Notebook: a minibinder for an acyl carrier protein

Target, acyl carrier protein from unclassified Pseudoclavibacter: MTQATRSAIQASLIELVQDEFLDGDEELTHETPLLEWGVLKSIELTRLVNFIETEYRVRVPAEAVIAENMRDINAISSLVENLLAVPASK
Starting minibinder, the first current lead: PRREIERLRARMSPEMQERLGEIIDRMKEKHGPDEVSDEDLYVLYRLFLEDPNSPYFKLLESI

Co-folded model of the target and the binder:
């Protein structure tokens, strides 16, 4: 079974947010408060969920999409790691 | 995914369709109607049928 590393997950999420959701904000880090700064609006959140499901081949349960899990790259990366850690047949 | 979207939509009550339609309309107002793709709609419809009262839709309505 192939799994992405935490650093690879964070890099991919930062790239997604910078390239698709931001107008070149150069201070994006894994701690940047995406919800508080308004980076994740309605369509961005939907596209984030789709990206995670597509990129990592997981299903994001609706109950997991809460502010705590979505507030920054660190929280989103932890969510992805948790989803990948759930045992699945290869 | 247009056929899958239609199947999902057909399973919704009128109240569900109205509420999700308002969410989609707000997205189109913010981003332009051409920016909401069929793939975006599929995710919205799927998660809405799973749990229309989920934190996801409460979060979408708040941001």
């Amino acid at each position: 079974m192939t799994q992405a590393t935490r650093s690879a997950i964070q890099a991919s999420l930062i790239e997604l947010v910078q390239d698709e959701f931001l107008d070149g904000d150069e201070e994006l880090t894994h701690e940047t408060p995406l919800l508080e700064w308004g980076v994740l609006k309605s369509i961005e959140l939907t596209r984030l969920v789709n990206f995670i499901e597509t990129e990592y081949r997981v299903r994001v349960p609706a109950e997991a999409v809460i502010a705590e899990n979505m507030r920054d790259i660190n929280a989103i990366s932890s969510l992805v790691e948790n989803l990948l850690a759930v045992p699945a047949s290869k | 995914p247009r056929r899958e979207i239609e199947r999902l939509r057909a399973r919704m009550s009128p109240e569900m369709q109205e509420r999700l339609g308002e969410i989609i309309d707000r997205m189109k107002e913010k981003h332009g109607p051409d920016e909401v793709s069929d793939e975006d709609l599929y995710v919205l419809y799927r998660l809405f049928l799973e749990d229309p009262n989920s934190p996801y839709f409460k979060l979408l309505e708040s941001i």

Acyl carrier proteins carry growing acyl chains during fatty acid synthesis. Every structure and outcome here is a prediction model's view of the interface, not a lab result.

The site on the target is a helix from Ser42 to Glu53, with the nearby stretch from Arg59 to Ala67. Greasy side chains (Ile43, Leu45, Val49, Val65, Ile66) lie among charged ones: Lys41, Arg47 and Arg59 are positive, while Glu44, Glu53 and Glu63 are negative. The binder meets the site with helices 2, 3 and 4 and the loops beside them.

The first mutant carries E35Q and V36P in the loop before binder helix 3, and I63T near the binder's C-terminus. Its predicted affinity is level with the current lead, which stays. Residue 35 keeps its backbone hydrogen bond to target Arg47, but Pro36 only grazes Ile43, and Thr63 loses most of the contact Ile63 had with Lys41 and Leu45. A new salt bridge from binder Asp34 to target Arg47 may offset those thinner contacts.

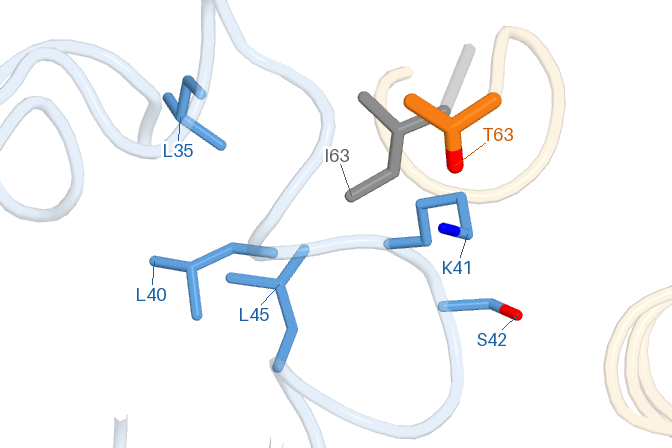
Close-up of I63T near target residues Leu35, Leu40, Lys41, Ser42 and Leu45, with the old side chain gray, the new one orange and the target blue. In every panel, a dashed line is a polar contact in that particular model; only those that persist from model to model count as bonds in the text.

Next come three swaps in binder helix 3: D40E, R46G and L47V. This mutant underperforms the current lead in silico by a wide margin. In the lead, Asp40 pairs with target Arg47, Arg46 pairs with target Glu53, and Leu47 sits against target Ala62. The model cannot place the new side chains with confidence, so contacts cannot apportion the blame. Glycine has no charge to offer Glu53, which may be part of the loss.

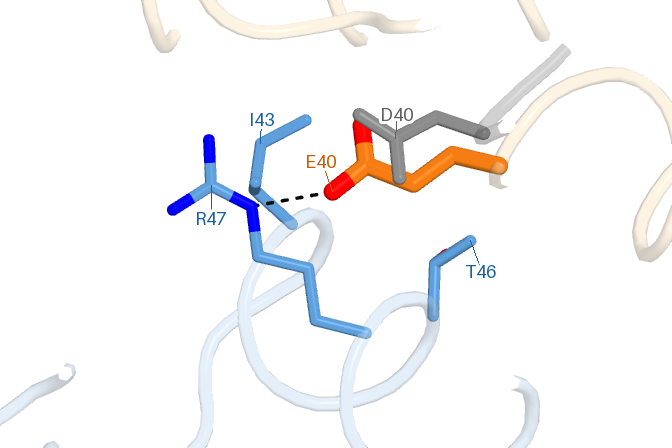
Close-up of D40E near target residues Ile43, Thr46 and Arg47.

M27P in binder helix 2 is paired with I63F near the C-terminus. No clear change is predicted, and the lead stands. Met27 had rested on target Ser42 and Ile43; Pro27 has no lasting contact. Phe63 still meets Lys41 but not Leu45. The whole pose shifts, and binder Val43 and Leu59 pick up target Val49 and Leu35, which perhaps makes up for contacts lost elsewhere.

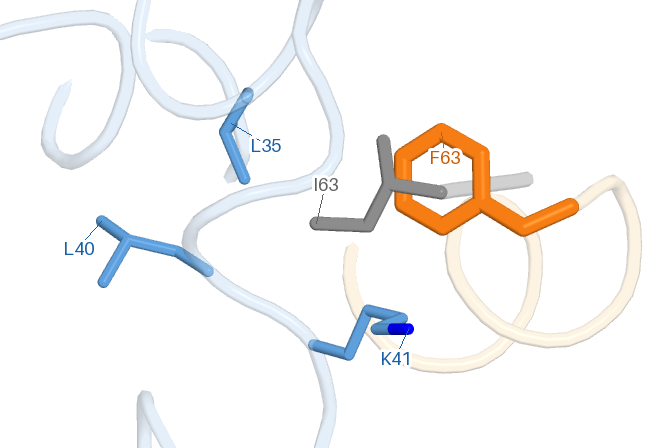
Close-up of I63F near target residues Leu35, Leu40 and Lys41, with the old binder laid onto the new pose.

The next mutant combines E39K and E50D in binder helix 3 with L59E in helix 4. It comes out about even with the current lead, which is kept. Asp50, like Glu50, uses its side chain to hydrogen-bond the backbone of target Ala62. Glu59 gives up Leu59's greasy contacts with Leu45, Ile66 and Ala67, as might be expected of a charged side chain there. The contacts do not fully explain why the ranking holds.

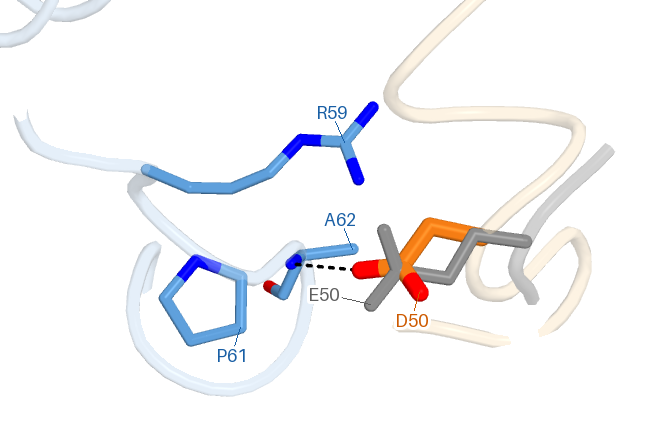
Close-up of E50D near target residues Arg59, Pro61 and Ala62.

K30Y in binder helix 2 is tried with R46A in helix 3. The pair is predicted to bind more weakly, so the lead is unchanged. Lys30 had only brushed target Ser42, whereas Arg46 formed a salt bridge with Glu53 and lay along Arg59 despite their like charges. Neither new side chain is placed confidently. Alanine cannot replace the charge pairing with Glu53, a plausible cause, though K30Y is not excluded.

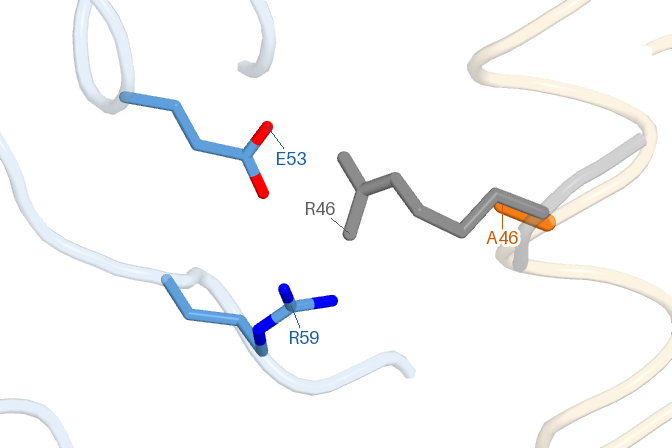
Close-up of R46A near target residues Glu53 and Arg59.

H31R in binder helix 2 and D40I in helix 3 are made together. This mutant outperforms the lead in silico and becomes the current lead. His31 had touched target Lys41 and Ile43; Arg31 keeps Ile43 and adds a salt bridge with Glu44. Ile40 gives up Asp40's salt bridge with Arg47 but rests on Ile43, Thr46 and Arg47. A positive charge facing Glu44 and a greasier side chain over Ile43 could both help; the pair does not say which matters more.

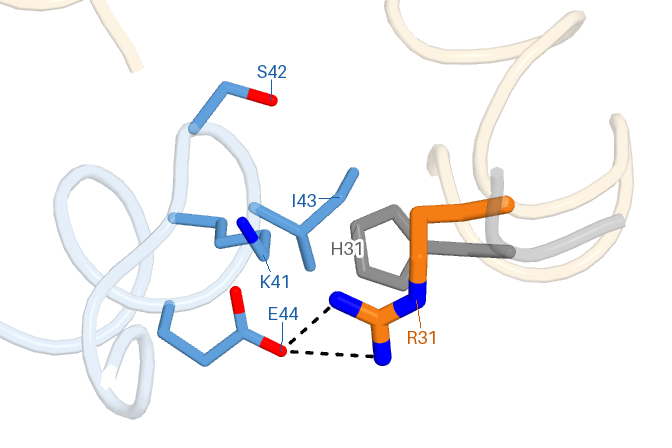
Close-up of H31R near target residues Lys41, Ser42, Ile43 and Glu44.

Y56F is a single swap in binder helix 4. A predicted gain follows, and Phe56 joins the current lead. Tyr56 had sat against target Leu45, Ala62 and Val65, with a hydrogen bond to Thr46. Phe56 keeps the three greasy contacts and loses that bond, while its backbone now bonds with the backbones of Ala62 and Val65. Shedding a polar hydroxyl in mostly greasy surroundings probably helps.

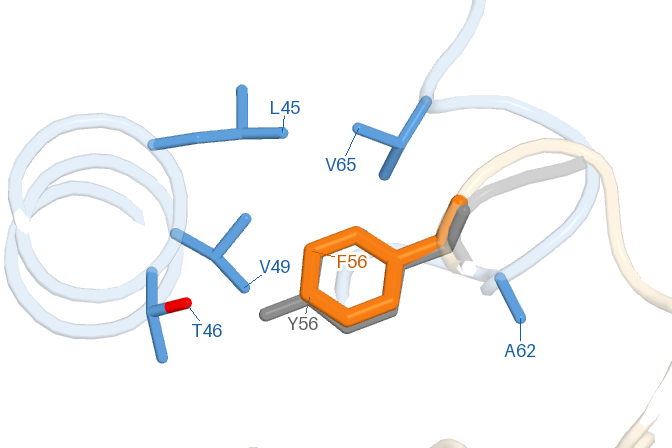
Close-up of Y56F near target residues Leu45, Thr46, Val49, Ala62 and Val65.

Three swaps follow: R31H in binder helix 2, E35I in the loop and I40Y in helix 3. Predicted affinity is lower, and the lead remains. His31 now meets only Ser42, without Arg31's salt bridge to target Glu44. Ile35 just skims Ser42 and Ile43, while Tyr40 gains a hydrogen bond to Ser42 but leaves Arg47. Losing the charge pair with Glu44 may weigh most, though the swaps are not separated.

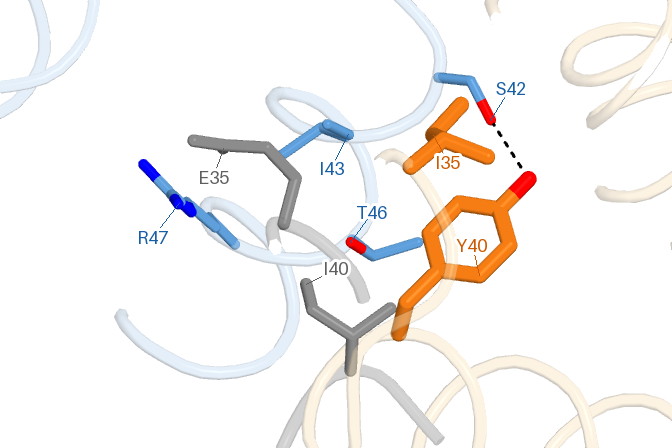
Close-up of I40Y and E35I near target residues Ser42, Ile43, Thr46 and Arg47.

E35Q and S37D in the binder's loop are joined by L47A in helix 3. The trio is predicted to bind more tightly and is carried forward as the current lead. Gln35 stays on target Ile43 and its backbone bonds to Arg47. Ser37 had no steady contact; Asp37 forms a salt bridge with Arg47, as does binder Glu39. Ala47 hardly reaches Ala62, where Leu47 had rested. More negative charge around Arg47 is the likeliest reason, but no swap is tested alone.

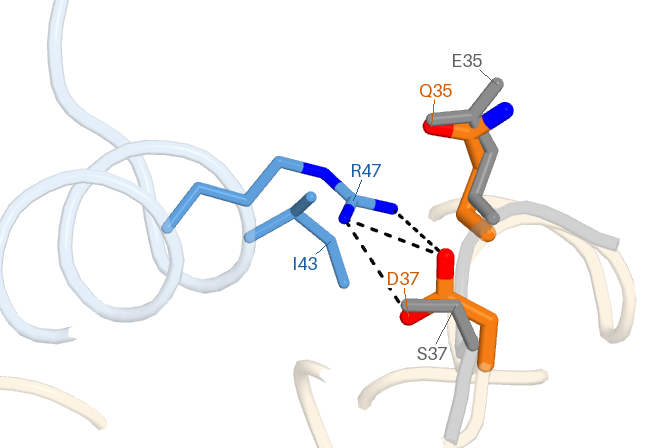
Close-up of E35Q and S37D near target residues Ile43 and Arg47.

D37E in the loop comes with L59I and L60A in binder helix 4. The result is a large predicted loss, leaving the lead in place. Glu37 keeps the salt bridge with target Arg47, and Ala60 still touches Ser42. Ile59, however, holds Leu45 and Ile66 but loses Val65 and Ala67, and binder Glu39 lets go of Arg47. Poorer greasy filling by helix 4 may contribute.

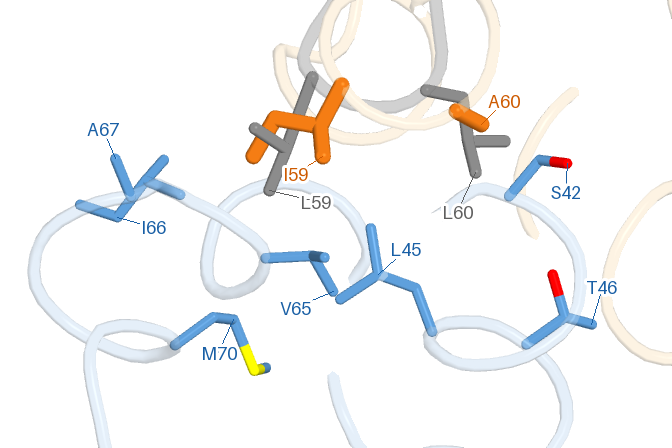
Close-up of L59I and L60A near target residues Ser42, Leu45, Thr46, Val65, Ile66, Ala67 and Met70.

L44H stands alone, in the middle of binder helix 3. It underperforms the current lead in silico. Both Leu44 and His44 rest on target Thr46, so the direct contact survives. Around it, Val43 loses Val49, Glu50 loses its packing on Ala62, and Phe56 loses Leu45. Histidine is more polar than leucine, which may suit this position less well.

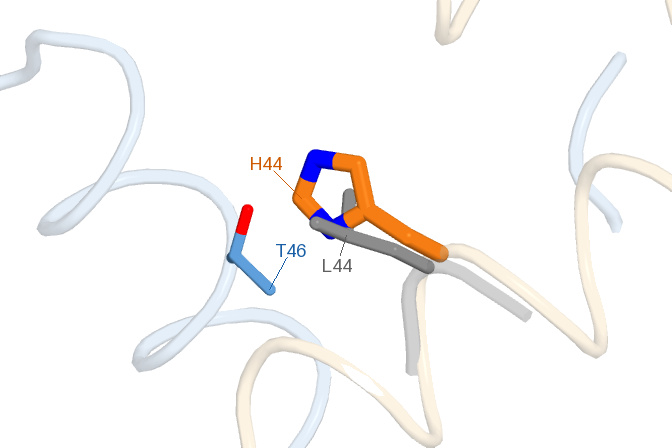
Close-up of L44H near target residue Thr46.

E39T in binder helix 3 is matched with F56W in helix 4. The mutant falls far below the current lead in predicted affinity. Thr39 still touches target Asn50 but lacks Glu39's hydrogen bond there and its salt bridge with Arg47. Trp56 keeps Ala62 and Val65, trades Leu45 for Val49, and shifts its backbone bond from Ala62 to Val65. Lost charge at 39 and extra bulk at 56 are both possible causes.

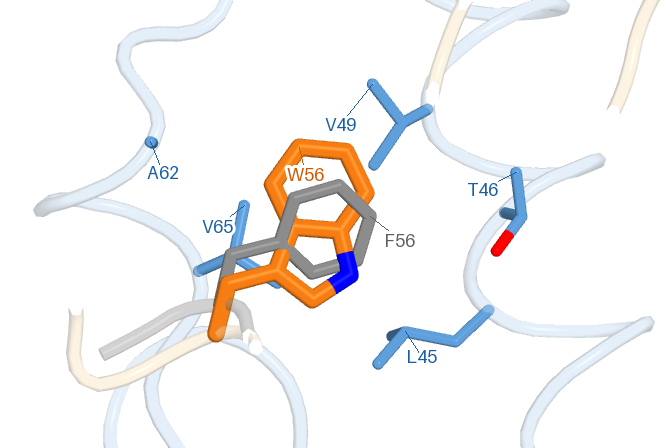
Close-up of F56W near target residues Leu45, Thr46, Val49, Ala62 and Val65.

I40L in binder helix 3 is combined with P55N and L59F in helix 4. Predicted affinity drops sharply, and the lead is untouched. Leu40 and Phe59 meet the same target residues as the side chains they replace. Asn55 loses Glu63 and only skims Val65 and Ile66, and Glu39 drops its contacts with Arg47 and Asn50. A more polar residue at 55 may be part of the trouble, but these contacts do not settle it.

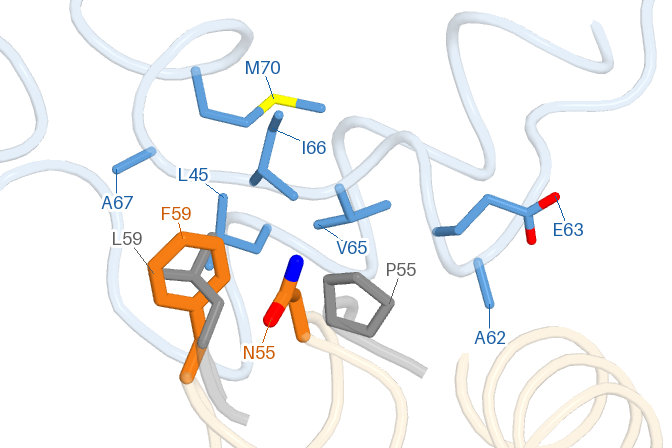
Close-up of L59F and P55N near target residues Leu45, Ala62, Glu63, Val65, Ile66, Ala67 and Met70.

R31D and I40D place acids in binder helices 2 and 3. This mutant is predicted to bind much more weakly. Asp31 still touches target Ile43 but puts a negative charge near Glu44, where Arg31 made a salt bridge. Asp40 pairs with Arg47 yet loses Thr46, and Glu39 no longer holds Arg47. Repulsion at Glu44 is a likely contributor.

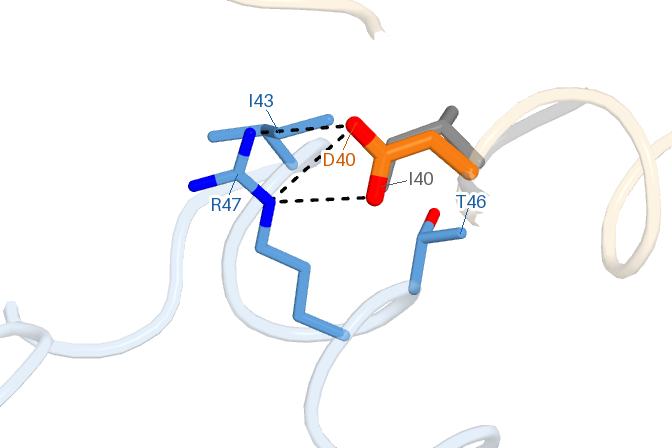
Close-up of I40D near target residues Ile43, Thr46 and Arg47.

R31K alone keeps the positive charge in binder helix 2. Even so, predicted affinity is lower, and Arg31 stays in the lead. Lys31 retains target Ile43 and the salt bridge with Glu44, and also touches Lys41. The listed contacts do not explain the drop.

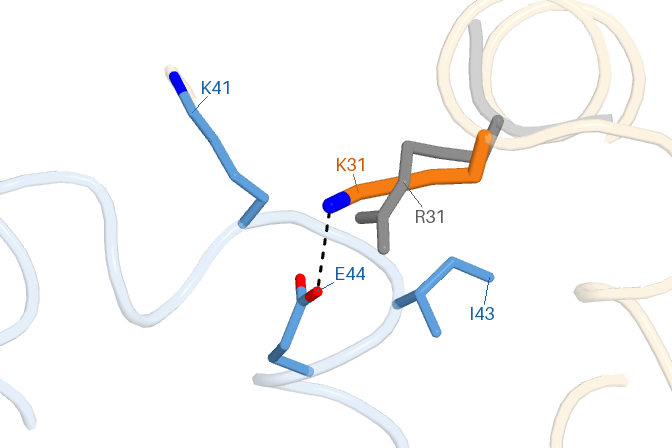
Close-up of R31K near target residues Lys41, Ile43 and Glu44.

Q35E in the binder's loop and F56Y in helix 4 restore two earlier residues. The pair underperforms the current lead in silico. Glu35 keeps both Ile43 and the backbone bond to target Arg47. Tyr56 keeps its greasy contacts and regains the hydrogen bond to Thr46, but loses the backbone bond with Ala62. As before, the hydroxyl may not repay its place among greasy neighbors.

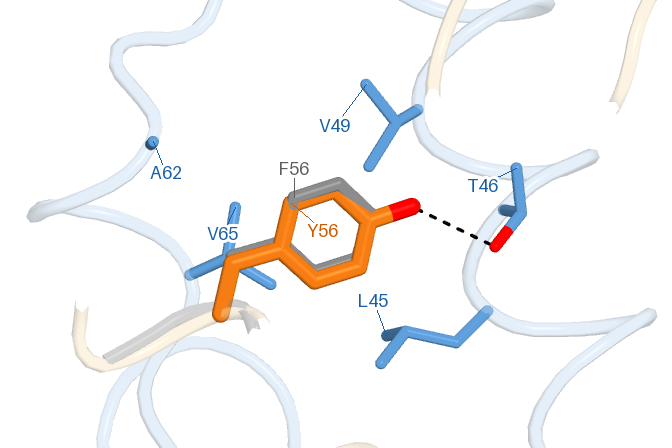
Close-up of F56Y near target residues Leu45, Thr46, Val49, Ala62 and Val65.

R31W in binder helix 2 and S54W in the loop before helix 4 bring in two large aromatics. A large predicted loss results, and the lead holds. Trp31 touches target Lys41 and Ile43 and hydrogen-bonds Ser42, but has no charge to pair with Glu44. Trp54 stays on Ala62 and bonds to its backbone, while Glu39 loses Arg47 and Asn50. The missing charge at 31 may matter, though both swaps remain suspects.

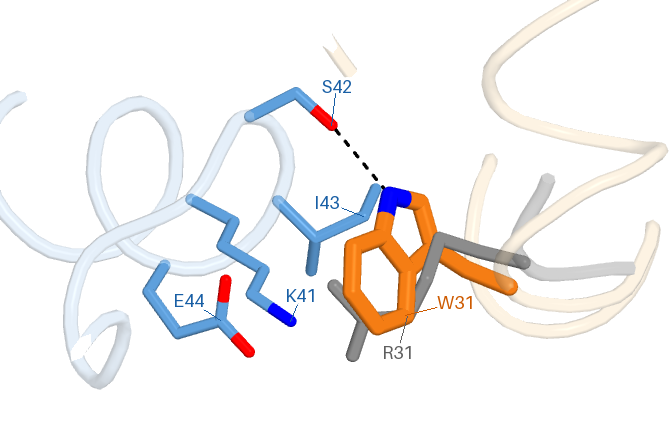
Close-up of R31W near target residues Lys41, Ser42, Ile43 and Glu44.

The overall best is therefore the lead carrying H31R, D40I, Y56F, E35Q, S37D and L47A, with a predicted affinity far higher than the starting design's.

Final minibinder: PRREIERLRARMSPEMQERLGEIIDRMKEKRGPDQVDDEILYVLYRAFLEDPNSPFFKLLESI

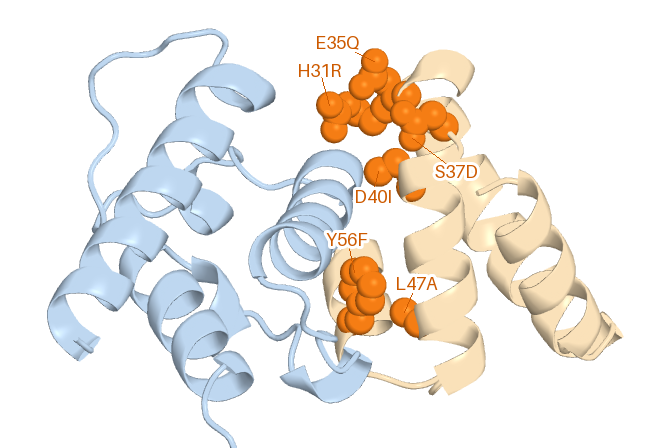
The whole final complex, with the target pale blue, the binder pale orange and the side chains that differ from the start shown as orange spheres.

What the predictions favor is a greasy core ringed by matched charges. At binder position 31, facing target Glu44, arginine leads: lysine alone ranks lower, and histidine, aspartate and tryptophan all appear in weaker combinations. Near target Arg47, acids at 37 and 39 look useful, though neither is tested alone, and E39K was tolerated in the starting design. Arg46, opposite Glu53, seems worth keeping, since both mutants that lose it fare worse.

For the greasy part, phenylalanine at 56 has the clearest support against Leu45, Ala62 and Val65; tyrosine is weaker there, and tryptophan appears only in a poor pair. Leucine at 44 outranks histidine. Isoleucine at 40 suits Ile43 and Thr46, while tyrosine, leucine and aspartate there come only in losing groups. Leu59 is less certain: isoleucine and phenylalanine sit in losing groups, yet glutamate was tolerated early on. Position 47 can apparently shrink to alanine. The main things to avoid are an acid facing Glu44, lost charge partners for Arg47 and Glu53, and polar or oversized swaps in the greasy core, even when they offer a new hydrogen bond.